Interviewer: The target is Cu-Zn superoxide dismutase from Bartonella: MKRCMSVLALSLPLTAFALSPAAFAASGEKTSSQSPQSLSVEIYRATENGLGHQMGNVTITESPYGLVFTPDLKELKPGLYGFHVHTNPDCGLISRNGKFEIAGRAGGHLDPKETNQHSTPWDDNGHLGDLPPLYVDENGNATLPVLAPKLKKLSDVRGHSLMVHAGHDNYSDHPEPFGGGGARFGCGVIR

The starting binder is a nanobody, numbered sequentially along its chain: EVQLAESGGGLVEPGGSLRLSCAASGRISDVDKLGWGRQAPGKQRELVATISSEGIANYVDSVKGRFTISRDNAKNTVYLQMNSLKPEDTAVYYCNAFKLQLGTLEPVSWGQGTQVTVSS

This is the structural model for those sequences.
């Protein structure tokens, strides 16, 4: 008598077979064959000899509020570091005005509207490439994400460069130009 | 202070080669890099190449792939191998010492120069 209860499988297989809309799952998976919505940018120390050792990476992702830049950088002195998208996808030295400029081939802050103003990341009248500064903690690690609300798509930053400056950023051209970031400390090409 | 003395300039046909030498002396450890600049007739002096004490070289675009900078630290000598020379490479070539200042390499010392002439 207990053996007849094994026939439970007969009614369930027919129901499961009728619910075999494998086409739904297959069609959904095919739309995800595109690249993930992220970029990983290798950041190198910018030196008088060109790019030095890798400092780590910055991951760039899309969000409803703009691009999010998530650093994973190590062995930095604690503090705030100016952080910007620069125009050219080249971190090399440039010869200009009788000098070699470290990471000078990157050009200036990304500014396709020619605003010519360093400002907050939420000011439409400032450089498109102006980002919140990076925070480096007491252990020398930069891991705190920042949000750039003017940058919407990964394509807005692909083909440019990402710059970490030696100085801070006060979101103003005063008292020092470009937020006071000064010398270019780290650079990576955004591919 | 760093003293710099260039040699090896001359006349060469287009497509030819020359090797410049620069003897460096004095407080070489006080500068960040050595290198070469040039000044063509009627033009401002321009930078050509730099080299670190570790042998890491950087070039301006106009000479990349044609010129090679090297150094012999035991002799305190810097070399510029110039291949595939063009008439536009005609200039006085100066050995330089550079200091790192505020994110730039600035030339702080120059030698007397050596003439390179590429006849067309």
């Amino acid at each position: 008598m207990k053996r007849c209860m094994s026939v439970l499988a007969l009614s369930l297989p027919l129901t499961a077979f009728a619910l075999s809309p494998a086409a739904f799952a297959a069609s959904g998976e095919k739309t995800s064959s595109q690249s993930p919505q992220s970029l990983s940018v290798e950041i190198y120390r910018a030196t008088e000899n060109g790019l030095g050792h890798q400092m780590g990476n910055v991951t760039i992702t899309e969000s409803p509020y703009g691009l999010v830049f998530t650093p994973d950088l190590k062995e930095l002195k604690p503090g705030l570091y100016g952080f910007h998208v620069h125009t050219n996808p080249d971190c090399g030295l440039i010869s200009r005005n009788g000098k070699f400029e470290i990471a000078g081939r990157a050009g200036g802050h990304l500014d396709p509207k020619e605003t010519n103003q360093h400002s907050t990341p939420w000011d439409d009248n400032g450089h498109l490439g102006d980002l919140p500064p990076l925070y480096v903690d007491e252990n020398g690690n930069a891991t705190l994400p920042v949000l750039a609300p003017k940058l919407k798509k990964l394509s807005d930053v692909r083909g440019h460069s990402l710059m970490v400056h030696a100085g801070h950023d006060n979101y103003s051209d005063h008292p020092e130009p470009f937020g006071g970031g000064g010398a270019r400390f780290g650079c990576g090409v955004i591919r | 202070e760093v003293q710099l003395a260039e040699s090896g300039g001359g006349l060469v046909e287009p497509g030819g080669s020359l090797r410049l030498s620069c003897a460096a002396s004095g407080r070489i450890s006080d500068v960040d890099k050595l290198g070469w600049g040039r000044q063509a007739p009627g033009k401002q002096r321009e930078l050509v190449a730099t080299i670190s004490s570790e042998g890491i070289a950087n070039y301006v675009d106009s000479v990349k792939g044609r010129f090679t900078i090297s150094r012999d630290n035991a002799k305190n000598t810097v070399y510029l191998q110039m291949n595939s020379l063009k008439p536009e490479d005609t200039a006085v070539y100066y050995c330089n010492a550079f200091k790192l200042q505020l994110g730039t390499l600035e030339p702080v010392s120059w030698g007397q120069g050596t003439q390179v002439t590429v006849s067309s």

Designer: Every structure and outcome here is a computed prediction, and nothing comes from a laboratory measurement.

Interviewer: How do D32N and Q101A together alter the binder's interaction with the target?

Designer: The predicted interaction is enhanced, and this design becomes the template. In CDR1, D32 has no lasting contact, while N32 grazes the target's E48. Position 101, in CDR3, makes no steady contact before or after. Removing a negative charge near E48 may help, but the changes come together, so neither can take the credit.

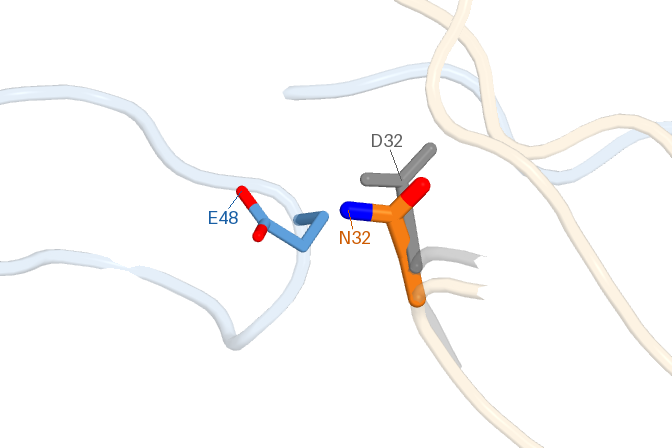
D32N beside the target's E48, with the old side chain gray, the new one orange and target residues blue, as in all the close-ups. Here and below, any dashes link polar atoms that lie close in one sampled model; the text follows the consensus of the predictions, so the two can differ.

Interviewer: Is E106L an upgrade or a downgrade?

Designer: A large predicted downgrade. E106, in CDR3, lies against the target's K99 and forms a salt bridge with it. Leucine cannot pair with that positive charge, which may be why the variant has no reliable modelled placement.

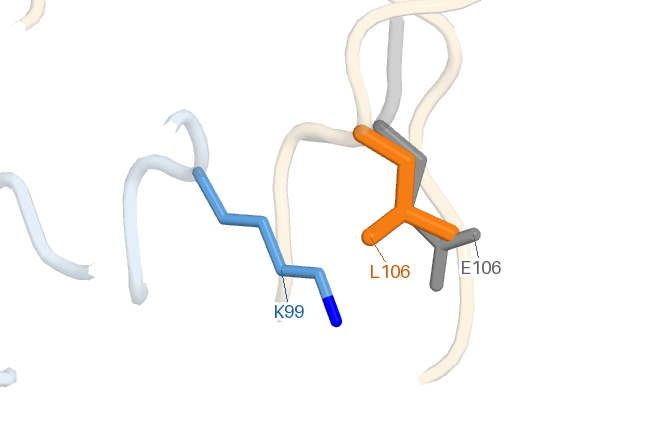
E106L with the target's K99.

Interviewer: In what direction, if any, does S52F move binding?

Designer: Sharply downward, in the prediction. S52, in CDR2, only brushes the target's N49, and with phenylalanine the binding arrangement becomes uncertain. A bulky ring may not fit beside this polar loop.

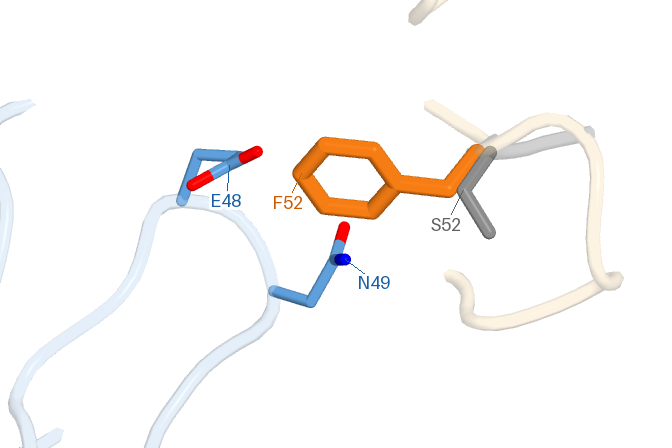
S52F laid onto the template's pose, with the target's E48 and N49.

Interviewer: Is binding better after L100M and T104R?

Designer: No, it is predicted to be much worse. Both sit in CDR3, where L100 rests on the target's E48, and T104 on its K99 and E101. The variant finds no convincing position. Arginine could be attracted by E101 or repelled by K99, but I can't separate its effect from the methionine's.

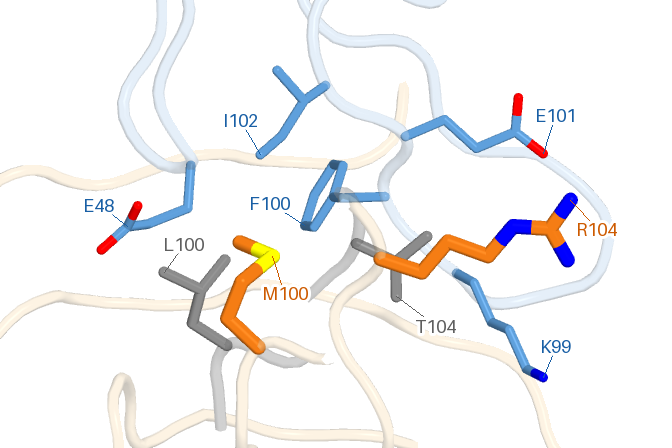
L100M and T104R with the target's E48, K99, F100, E101 and I102.

Interviewer: Characterise the outcome of K33M with E106T.

Designer: Impaired binding, as modelled. K33, in CDR1, hydrogen-bonds to the target's N49 and the backbone of E48, whereas methionine merely leans on E48. T106 loses the salt bridge and hardly reaches K99. Elsewhere, the binder's N58 gains packing on the target's L93, and its T104 loses packing on E101. Both changes remove polar bonds, so either could be responsible.

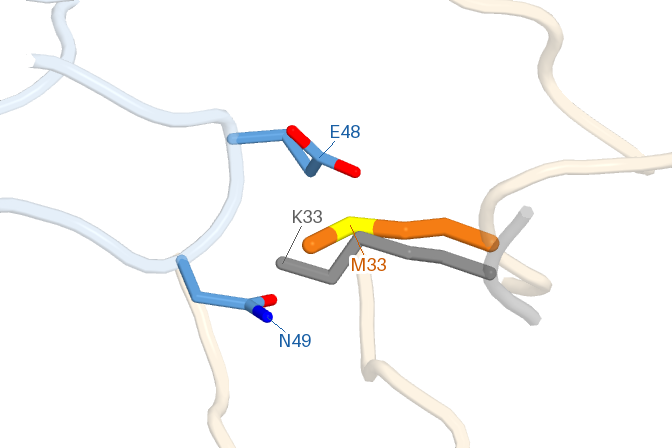
K33M with the target's E48 and N49.

Interviewer: How does I56T alter the way the binder recognises the target?

Designer: Predicted recognition worsens greatly. I56, in CDR2, sits against the target's N49, and so does threonine, so the contacts don't explain the drop. Isoleucine's larger nonpolar surface may matter.

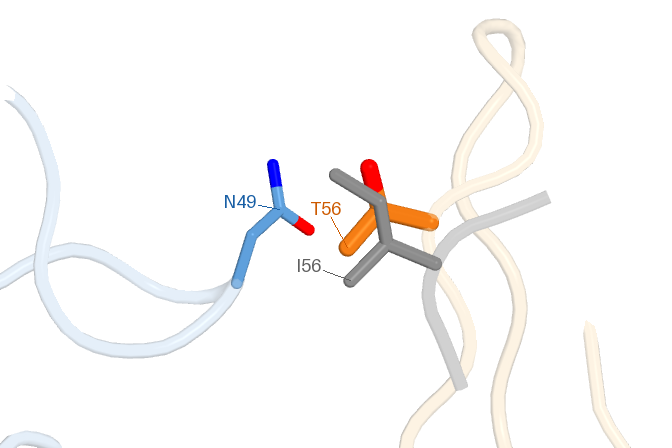
I56T with the target's N49.

Interviewer: What does the binder's L105R do to the interaction?

Designer: The computed interaction is greatly diminished. L105, in CDR3, nestles against the target's E48 and F100, and its backbone hydrogen-bonds to that of F100. With arginine, no dependable complex emerges. Although E48 offers an opposite charge, I infer that this spot suits a compact, nonpolar side chain.

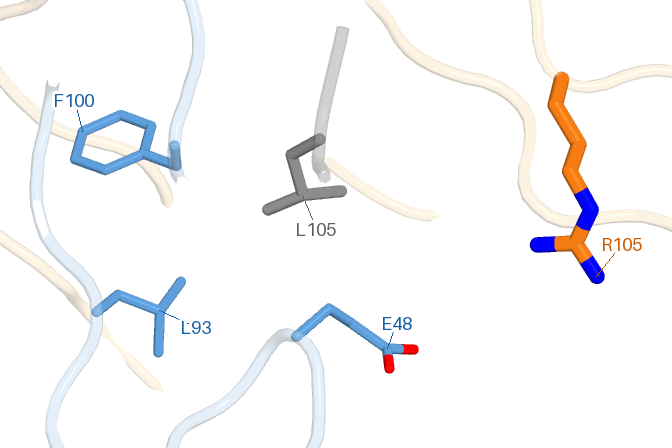
L105R laid onto the template's pose, with the target's E48, L93 and F100.

Interviewer: Upgrade or downgrade for E106Q?

Designer: A predicted downgrade. Glutamine has nearly the shape of glutamate and still lies along the target's K99, but the salt bridge is gone. That points to the charge itself being useful. The retained packing may explain why it suffers less than leucine does.

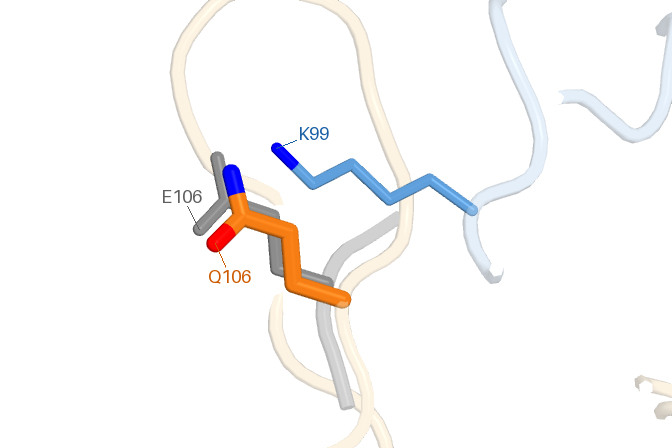
E106Q with the target's K99.

Interviewer: Which way, if any, does G103D move binding?

Designer: Downward, by the prediction. G103, in CDR3, forms a backbone-to-backbone hydrogen bond with the target's I102. Aspartate keeps that bond and adds contact with the target's A183, so an extra contact is no guarantee of improvement. Perhaps the loop needs glycine's freedom to bend, or the charge sits poorly among nonpolar neighbours.

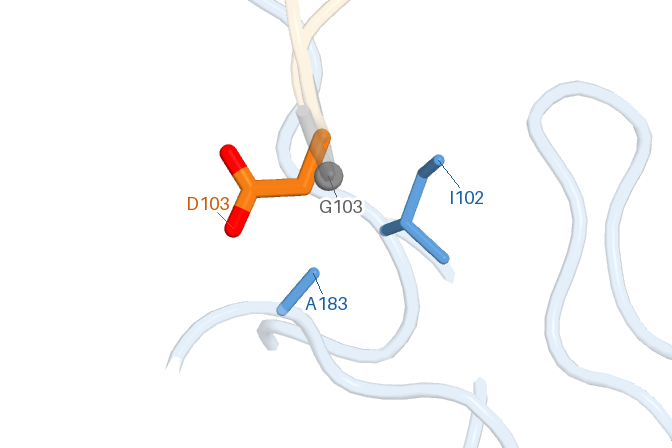
G103D with the target's I102 and A183.

Interviewer: Is binding better after K33Y and N58S, or not?

Designer: Not better; the prediction is far worse. In the template, K33 hydrogen-bonds to the target's E48 backbone and N49, while N58, in CDR2, skims E48, N49 and L93. The variant cannot be placed with confidence. Tyrosine may be too bulky to make lysine's bonds, though the serine could also contribute.

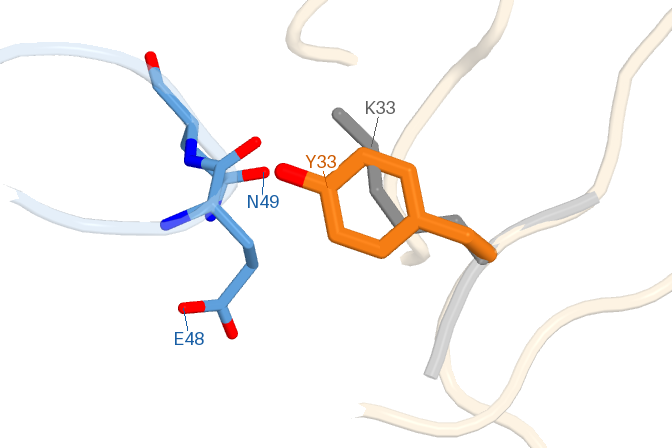
K33Y laid onto the template's pose, with the target's E48 and N49.

Interviewer: How would you characterise K33Q?

Designer: Improved predicted binding, and the change goes into the template. Like lysine, glutamine hydrogen-bonds to the target's N49 and the backbone of E48, so a positive charge appears unnecessary. The contacts alone don't account for the gain, but a neutral amide may make those bonds at a lower cost in shedding water.

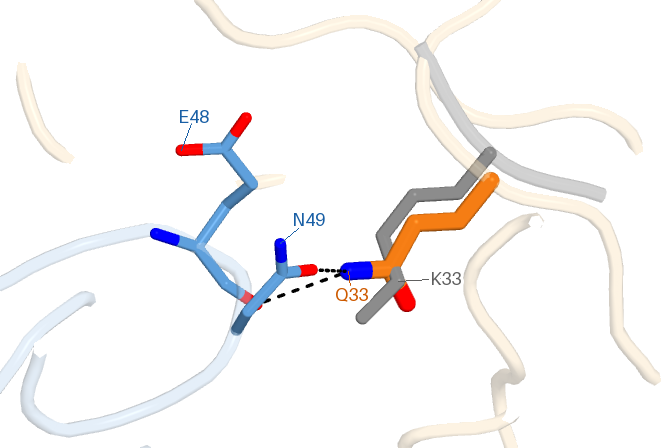
K33Q with the target's E48 and N49.

Interviewer: How does T50M affect recognition?

Designer: Modelled recognition improves, and this becomes the template. Position 50, in CDR2, presses on the target's F100 with either residue, while the binder's framework residue V60 loses its contact with that ring. Methionine is longer, more flexible and less polar than threonine, so it plausibly covers the aromatic surface better.

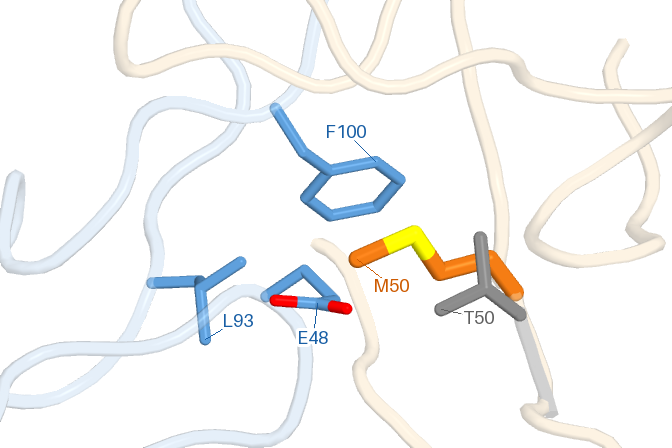
T50M with the target's E48, L93 and F100.

Interviewer: How do Q33Y and S52D alter the interaction?

Designer: The predicted interaction is severely diminished, and the binder adopts a different pose. Q33's hydrogen bonds to the target's E48 and N49 disappear, as does S52's light touch on N49. Instead, Y33 meets the target's P89, and D52 forms a salt bridge with its R158. Those new contacts evidently don't compensate. Both designs with tyrosine at 33 fare badly, but each carries another change, so the blame stays uncertain.

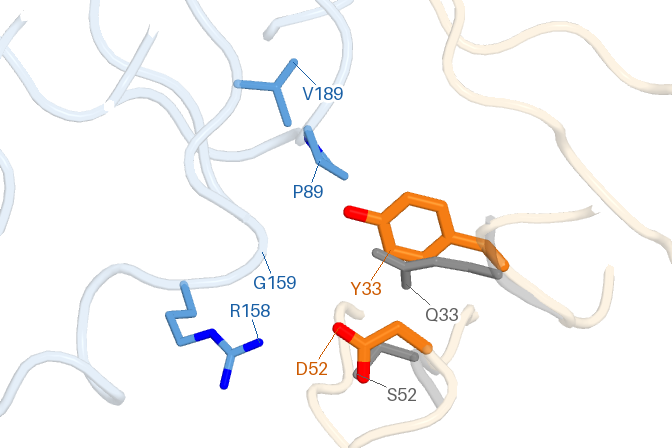
Q33Y and S52D, with the template binder laid onto the variant's pose and the target's P89, R158, G159 and V189 drawn.

Interviewer: Is P107A an upgrade or a downgrade?

Designer: A downgrade, as computed. P107, in CDR3, lightly touches the target's G98 and K99, and alanine makes no lasting contact. With so little contact to lose, I suspect proline's rigid ring matters mainly by holding the neighbouring binder residues L105 and E106 in position.

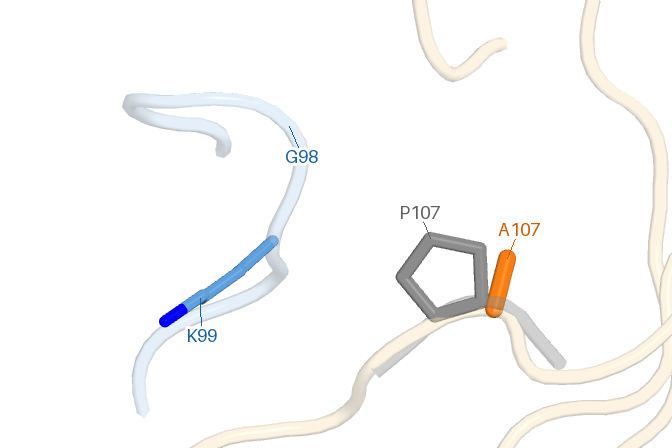
P107A with the target's G98 and K99.

Interviewer: In what direction does P107Q move binding?

Designer: Steeply downward, in the prediction. Glutamine also loses the light touch on the target's G98 and K99, although the binder's L105 gains packing on F100. That fits a shaping role for proline, but the contacts don't show why glutamine does worse than alanine.

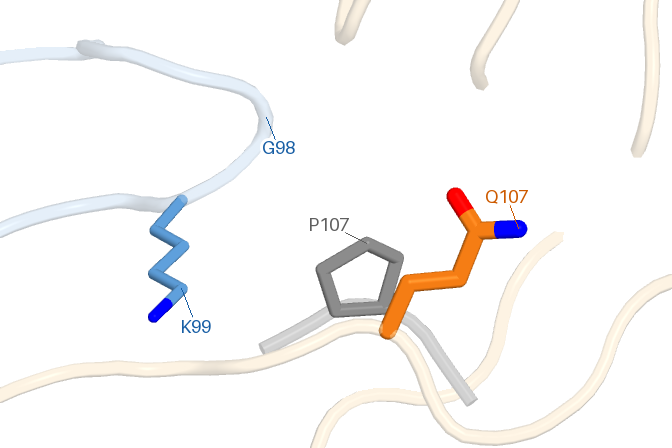
P107Q with the target's G98 and K99.

Interviewer: Which design is best overall?

Designer: The one carrying D32N, K33Q, T50M and Q101A. It is predicted to bind far better than the start, with a confidently modelled interface: EVQLAESGGGLVEPGGSLRLSCAASGRISDVNQLGWGRQAPGKQRELVAMISSEGIANYVDSVKGRFTISRDNAKNTVYLQMNSLKPEDTAVYYCNAFKLALGTLEPVSWGQGTQVTVSS

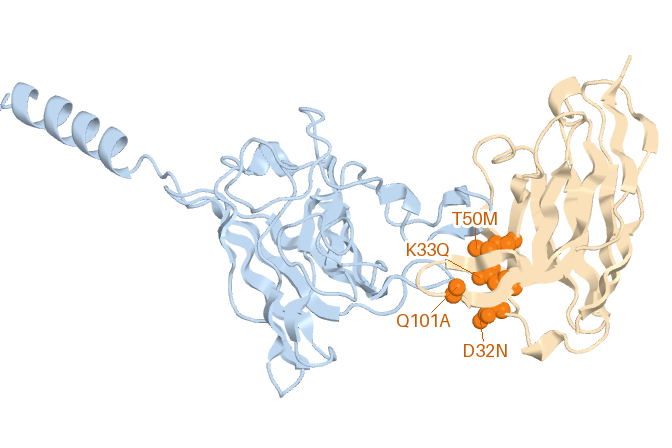
The whole final complex, with the target pale blue, the binder pale orange and side chains that differ from the start as orange spheres.

Interviewer: What does this target want from a binder?

Designer: The predictions favor a CDR3 that runs along the target's stretch from K99 to I102. The binder's G103 and L105 make backbone hydrogen bonds to I102 and F100, T104 rests on K99 and E101, and E106 supplies a negative charge for K99. Glycine at 103 and proline at 107 are preferred, probably for loop shape.

The target's F100 favors nonpolar company, from the binder's L47, M50 and F98. Its E48 and N49 loop favors glutamine at binder position 33 for hydrogen bonding, with L100 and L105 against E48 and I56 against N49. The binder's framework D61 also pairs with the target's R105, though no design tests that.

The predictions argue against removing the charge at binder position 106, replacing P107, or introducing phenylalanine at 52, threonine at 56, aspartate at 103 or arginine at 105. Tyrosine at 33 and the pairing of L100M with T104R also look unfavorable, though those individual changes are never tested alone.